# Reading a nanobody interface along a β-strand

Our starting design was a nanobody that sat against the edge of a β-strand in its target, the UPF0201 protein GU361_03615 from Thermoprotei. All structures and outcomes here were computed, and none was measured.

The target sequence, possibly a single domain: MQWRVIVEVPLRKTEDEGKILELINKIMDPDEVTIEESGVEKVVIAKARCLSSLSKLFSSLRRERILDATRKRLRSGVKGDTIIFMIHKQALVVGRVSLVDDIRESPLGAVVVKIQYPDPMKVIDWLAPPTSQGKPIYQGGLPENDCVS

The starting nanobody: QVQLQESGGGLVQAGDSLRLSCAASGRTSSINSMGWFRQAPGKEREFVAGINLRYPIFHYADFVKGRFTISRDNVKNTVYLQMNSLKPEDTAVYYCAASRREFFSSDEEKIDYWGQGTQVTVSS

Numbering runs sequentially along each chain, without an antibody scheme. The binder's stretch from P56 to Y60, mostly CDR2, lay beside target E32 to I35 and made backbone hydrogen bonds with V33 and I35. Farther along, binder H59 hydrogen-bonded to target E37, and binder D62 rested against it. From CDR3, F103 covered target I35 and the helix residues E17, G18 and L21.

Each trial edited the parent, meaning the best design up to that point.

## Trial 1: Y55R and H59K

We begin with Y55R and H59K in CDR2, and predicted binding rose sharply. Binder K59 kept the histidine's contact with target I35 and formed salt bridges to E17 and E37, despite the like charge of target K42 nearby. R55 only grazed target L21, where the tyrosine had made no stable contact. Binder D62 now hydrogen-bonded to the backbone of E37 and touched S38.

A long, positive side chain reaching both glutamates seemed the likeliest benefit, though the edits were not separated. Both were carried forward.

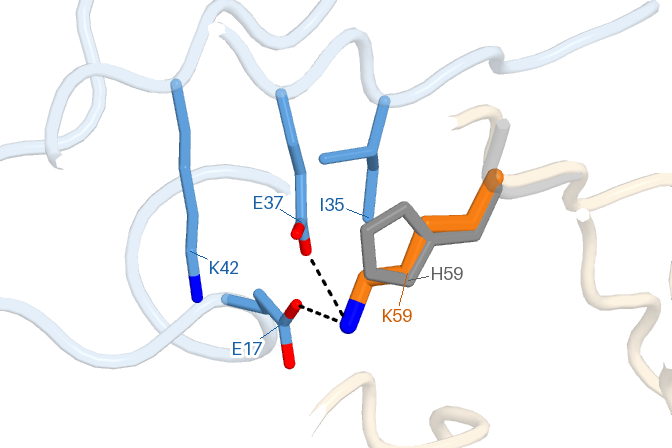
H59K beside target E17, I35, E37 and K42, with the old side chain in gray, the new one in orange and target residues in blue. The close-ups each come from a single predicted structure, whose polar contacts are dashed; the text goes by what most predictions agree on, which may be fewer bonds.

## Trial 2: I57M and K59N

For I57M with K59N, the predicted verdict was strongly unfavorable. Binder I57 had lightly touched target L21 and V33, but the variant had no reliable pose in which to read new contacts. Asparagine is short and neutral, so it could not have replaced the lysine's salt bridges; the methionine's share remained unknown. The parent stayed.

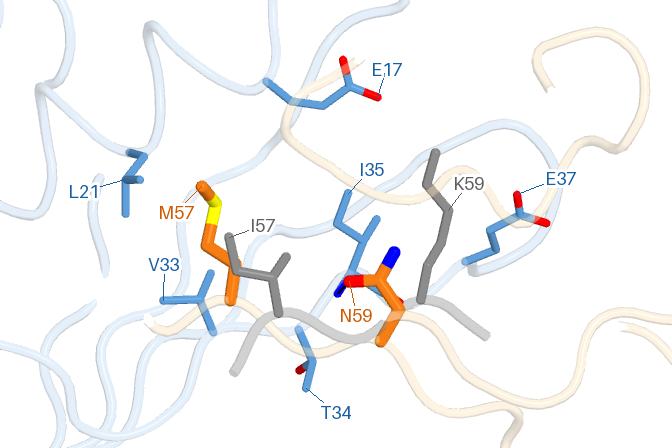
K59N and I57M with target E17, L21, V33, T34, I35 and E37.

## Trial 3: P56K and F103H

There was reason to expect that P56K and F103H made binding much weaker. Binder P56 had rested on target E32, and F103 on the helix, but the variant's placement was uncertain. A smaller, more polar ring may have suited target L21 poorly, although this pair alone could not assign blame. Neither edit was kept.

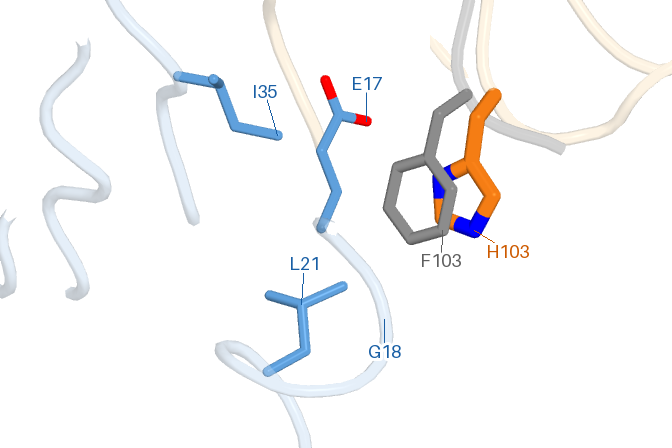
F103H with target E17, G18, L21 and I35.

## Trial 4: F58Y and F103D

With F58Y and F103D, the modelled interaction was badly undermined. Binder Y58 behaved like the phenylalanine, lying on target E32 and keeping the backbone bonds. D103, however, gave up the helix packing and put a negative charge near target E17. Binder K59 lost its salt bridge to E37, which framework residue F47 now touched. Repulsion and lost nonpolar contact plausibly explained the result, and the parent remained.

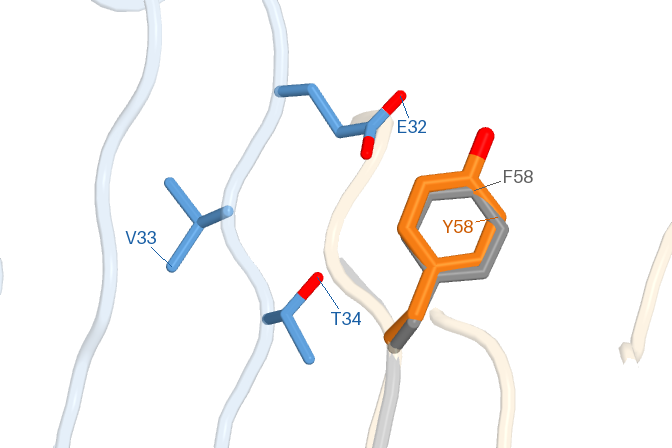
F58Y with target E32, V33 and T34.

## Trial 5: F58Y and F103I

Next came F58Y with F103I, and binding rose, according to the model. Binder Y58 again preserved the old contacts. I103 touched target E17, L21 and I35, trading the phenylalanine's contact with G18 for one with the strand.

This variant differed from the previous one only at position 103, so isoleucine was clearly favored over aspartate, probably because it could nestle between hydrophobic residues. How the gain over the parent divided between the edits was unresolved. Both entered the new parent.

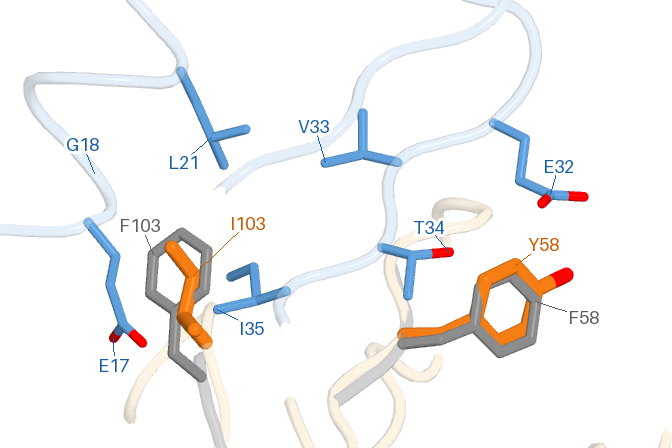
F58Y and F103I with target E17, G18, L21, E32, V33, T34 and I35.

## Trial 6: N32K and P56K

Looking at N32K and P56K, the computed verdict was favorable. Binder position 32, in CDR1, made no lasting target contact before or after. K56, like the proline, lay on target E32 and bonded to the backbone of V33.

The contacts therefore did not explain the gain, though extra positive charge may have complemented this acidic surface. Lysine at 56 was evidently tolerable, which cast suspicion on F103H in trial 3. Both edits were kept.

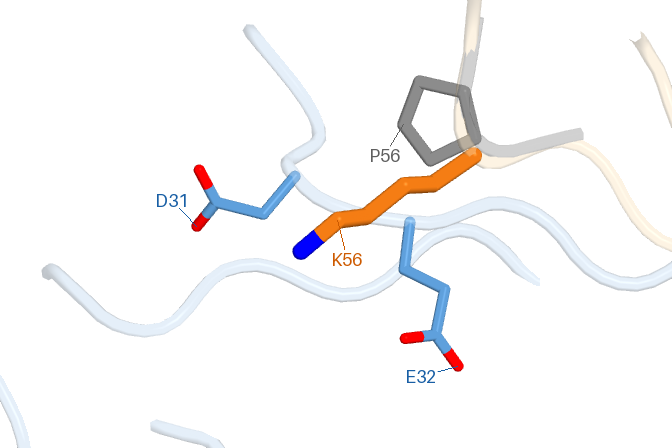
P56K with target D31 and E32.

## Trial 7: Y58L and K59H

Y58L and K59H were expected to make binding far weaker. Binder L58 kept its backbone bonds but left target E32, while H59 offered a hydrogen bond to E37 in place of the lysine's salt bridges. Binder Y60 and D62 lost their backbone bonds to E37, and Y60 came off T34.

New links appeared, from binder K56 to target E32, R101 to D16 and S106 to K42, but apparently could not compensate for the loosened strand pairing. The parent stood.

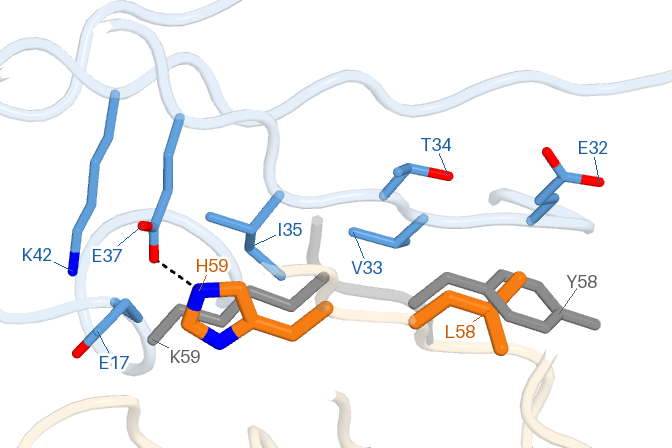
K59H and Y58L with target E17, E32, V33, T34, I35, E37 and K42.

## Trial 8: K56V and Y58L

Under K56V and Y58L, the predicted interaction was weakened. Binder V56 retained the lysine's contacts, and L58 touched target E32 and T34 with its backbone bonds intact. The contacts gave no obvious cause; losing a positive charge or an aromatic ring beside E32 could each have mattered. The edits were dropped.

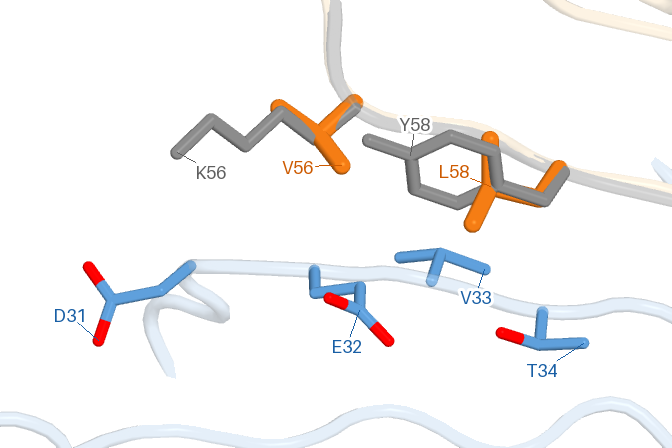
Y58L and K56V with target D31, E32, V33 and T34.

## Trial 9: K56P and I103L

When K56P and I103L were tried, modelled binding dropped. The restored proline made the same contacts as binder K56. L103 still touched target E17 and L21 but no longer I35. Leucine branches farther from the backbone than isoleucine, so shape may have counted here, though the lost charge at 56 was another candidate. The parent was unchanged.

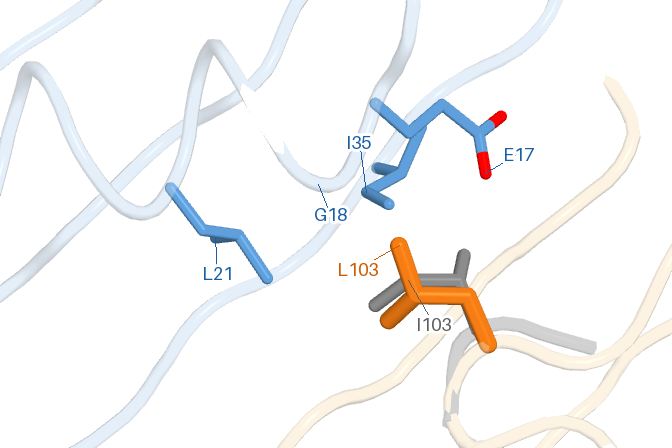
I103L with target E17, G18, L21 and I35.

## Trial 10: R55Y and Y58M

On R55Y with Y58M, the model's verdict was heavily unfavorable, and no dependable pose emerged. Binder R55 had lacked a stable target contact in the parent, whereas Y58 had lain across target E32. Replacing that flat ring with a flexible chain may have hurt, as may removing a positive charge. Neither edit survived.

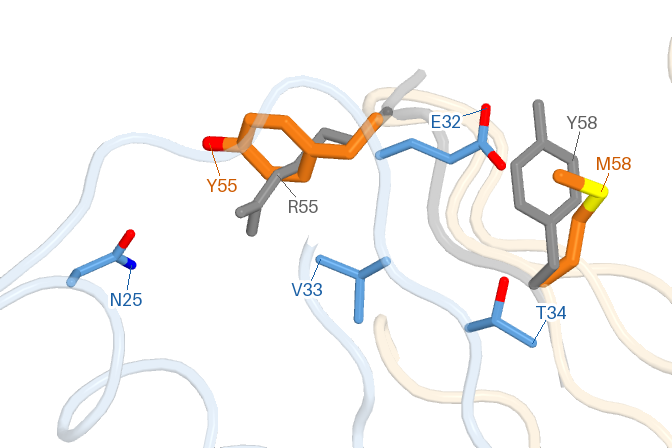
Y58M and R55Y, with the variant laid onto the earlier design's pose, beside target N25, E32, V33 and T34.

## Trial 11: K56D and Y58L

The prediction for K56D and Y58L was much weaker binding. Both binder positions still touched target E32 and kept their backbone bonds, so the contacts alone said little. But compare trial 8, which differed only in having valine at 56 and suffered less. Aspartate was the poorer choice, presumably because it sat near the target's negative D31 and E32. The parent held.

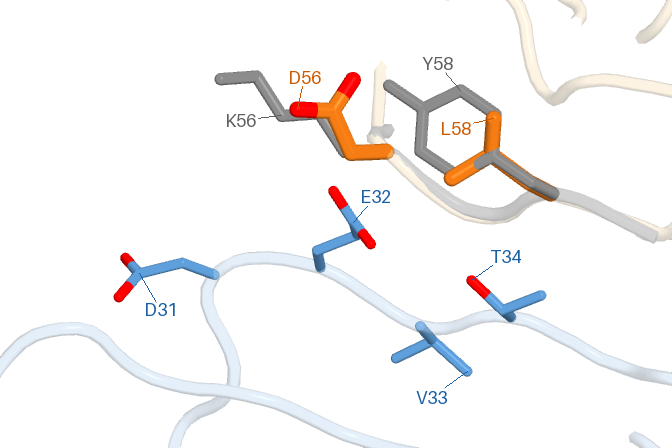
Y58L and K56D with target D31, E32, V33 and T34.

## Trial 12: Y58R and S106A

Owing to Y58R and S106A, the computed interaction was severely undermined. Binder R58 kept the backbone bonds but lost the packing on target E32, and formed no salt bridge there. In CDR3, A106 touched target E37 but lacked the hydroxyl with which serine had hydrogen-bonded to it. Either loss could have mattered, and added positive charge was no guarantee of improvement. Both edits were discarded.

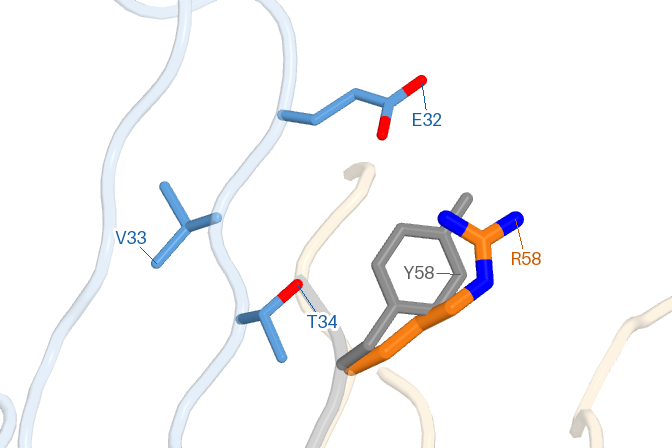
Y58R with target E32, V33 and T34.

## Trial 13: Y58I and K59L

With Y58I and K59L in place, predicted binding fell steeply, and the binder could not be placed with confidence. The pair removed the ring over target E32 and the charge between E17 and E37. Leucine could in principle touch target I35, but it had nothing to offer the glutamates' charges. The parent was retained.

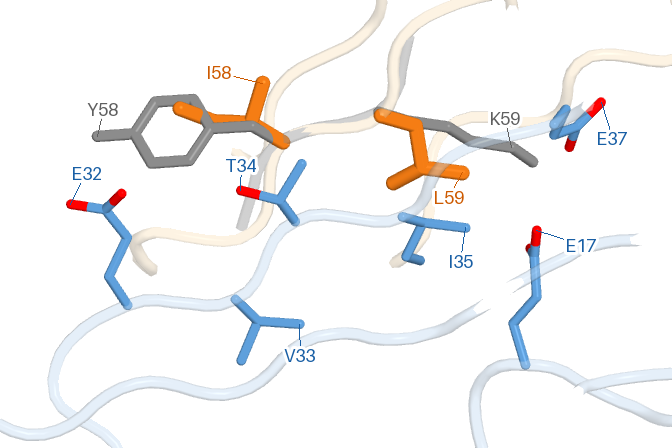
K59L and Y58I, with the variant laid onto the earlier design's pose, beside target E17, E32, V33, T34, I35 and E37.

## Trial 14: I103Y and S106G

Turning to I103Y and S106G, the computed verdict was very unfavorable, with no trustworthy pose. Glycine removed binder S106's hydrogen bond to target E37 and may have loosened CDR3. Tyrosine brought a polar tip toward the patch around target L21; bulk alone was a doubtful explanation, since phenylalanine had fitted there. Neither edit went forward.

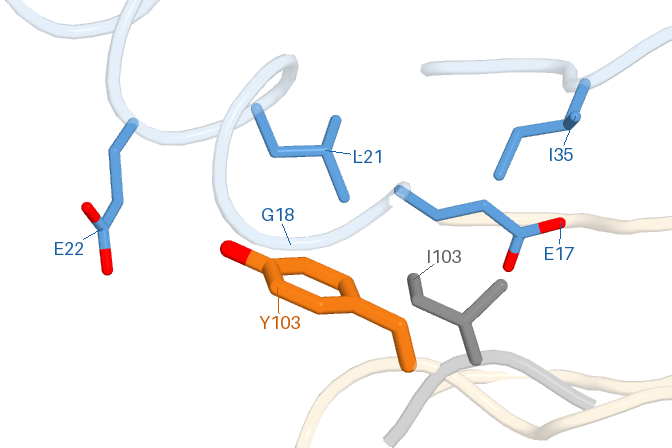
I103Y with target E17, G18, L21, E22 and I35.

## Trial 15: K59M and S106R

There were grounds to expect far weaker binding from K59M and S106R. The pose was again uncertain. Methionine approximates the length of binder K59 but cannot form its salt bridges, and arginine is much larger than the serine that had met target E37. Moving the positive charge from 59 to 106 apparently offered no substitute, so the parent stayed.

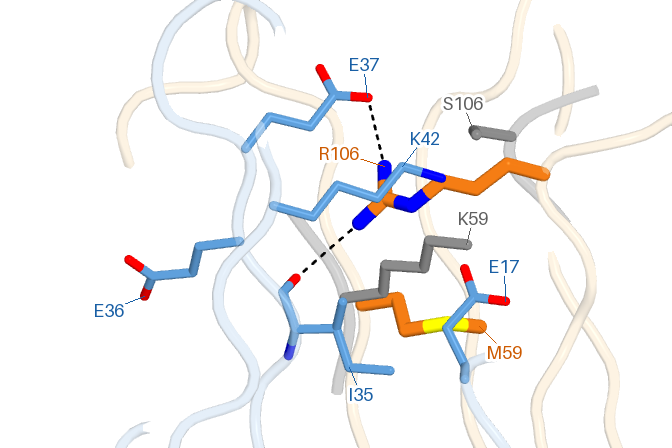
K59M and S106R with target E17, I35, E36, E37 and K42.

## Trial 16: K56Y and I57F

Through K56Y and I57F, the modelled interaction was greatly weakened. The binder shifted: Y56 left target E32 and V33 and merely brushed D31, while F57 spread from V33 onto L21 and P30. Binder Y58 lost its backbone bond to I35, and K59 its salt bridge to E37. The larger rings may have pried the strands apart, and they were not kept.

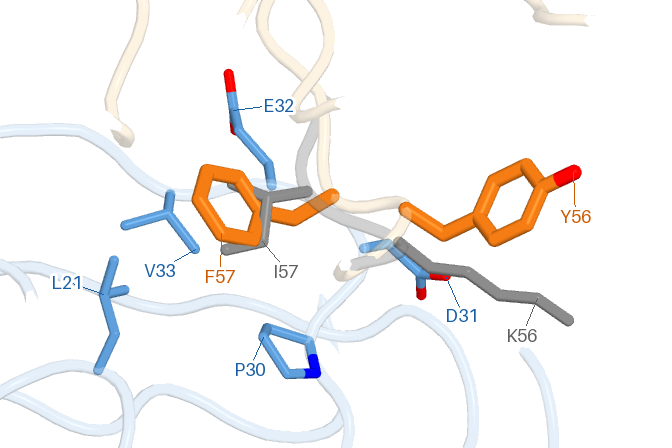
I57F and K56Y, with the old binder laid onto the new pose, beside target L21, P30, D31, E32 and V33.

## Trial 17: I103V and S106F

Here the edits were I103V and S106F, and binding dropped sharply in the model. The shorter binder V103 touched target E17 and L21 but missed I35. F106 leaned on target K42 instead of hydrogen-bonding to E37. Although binder D62 gained packing on E37, K59 lost its salt bridge there and Y60 its backbone bond. Disruption around E37 was a plausible cause, and the parent remained.

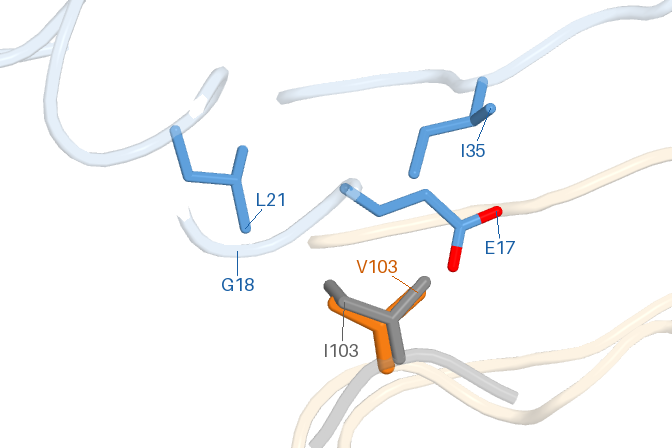
I103V with target E17, G18, L21 and I35.

## What the target wants from a binder

The best design came from trial 6 and carried N32K, Y55R, P56K, F58Y, H59K and F103I. It had a confidently modelled interface and was predicted to bind far better than the start.

Its sequence: QVQLQESGGGLVQAGDSLRLSCAASGRTSSIKSMGWFRQAPGKEREFVAGINLRRKIYKYADFVKGRFTISRDNVKNTVYLQMNSLKPEDTAVYYCAASRREIFSSDEEKIDYWGQGTQVTVSS

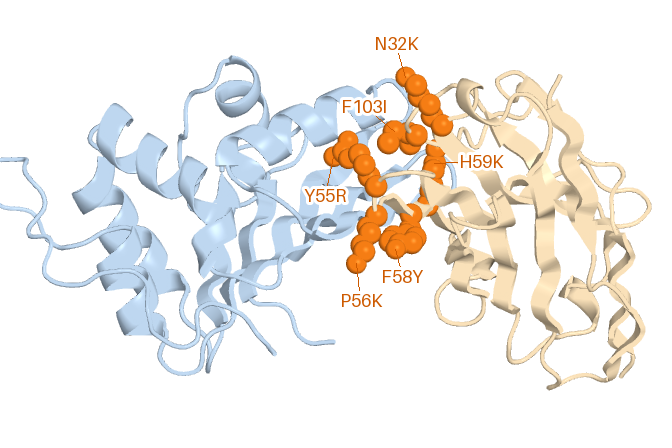
The whole final complex, with the target in pale blue, the binder in pale orange and the side chains that differ from the start as orange spheres.

The predictions favored continuous backbone pairing, from binder positions 56, 58, 60 and 62 to target V33, I35 and E37. Along that stretch, they favored lysine at 59 between target E17 and E37, an aromatic ring at 58 over E32, isoleucine at 57 against V33, and lysine at 56 near the acidic D31 and E32. In CDR3, they favored isoleucine at 103, spanning target L21 and I35, and a small hydrogen-bonding serine at 106 beside E37.

They disfavored aspartate at 56 or 103, large rings at 56 and 57 together, and every pair that replaced K59, Y58 or S106. Because edits came in pairs, most single-residue preferences remained inferences. Overall, the predictions favored a binder that kept the strands paired, covered the hydrophobic patch, and placed positive charge where it could reach the target's glutamates.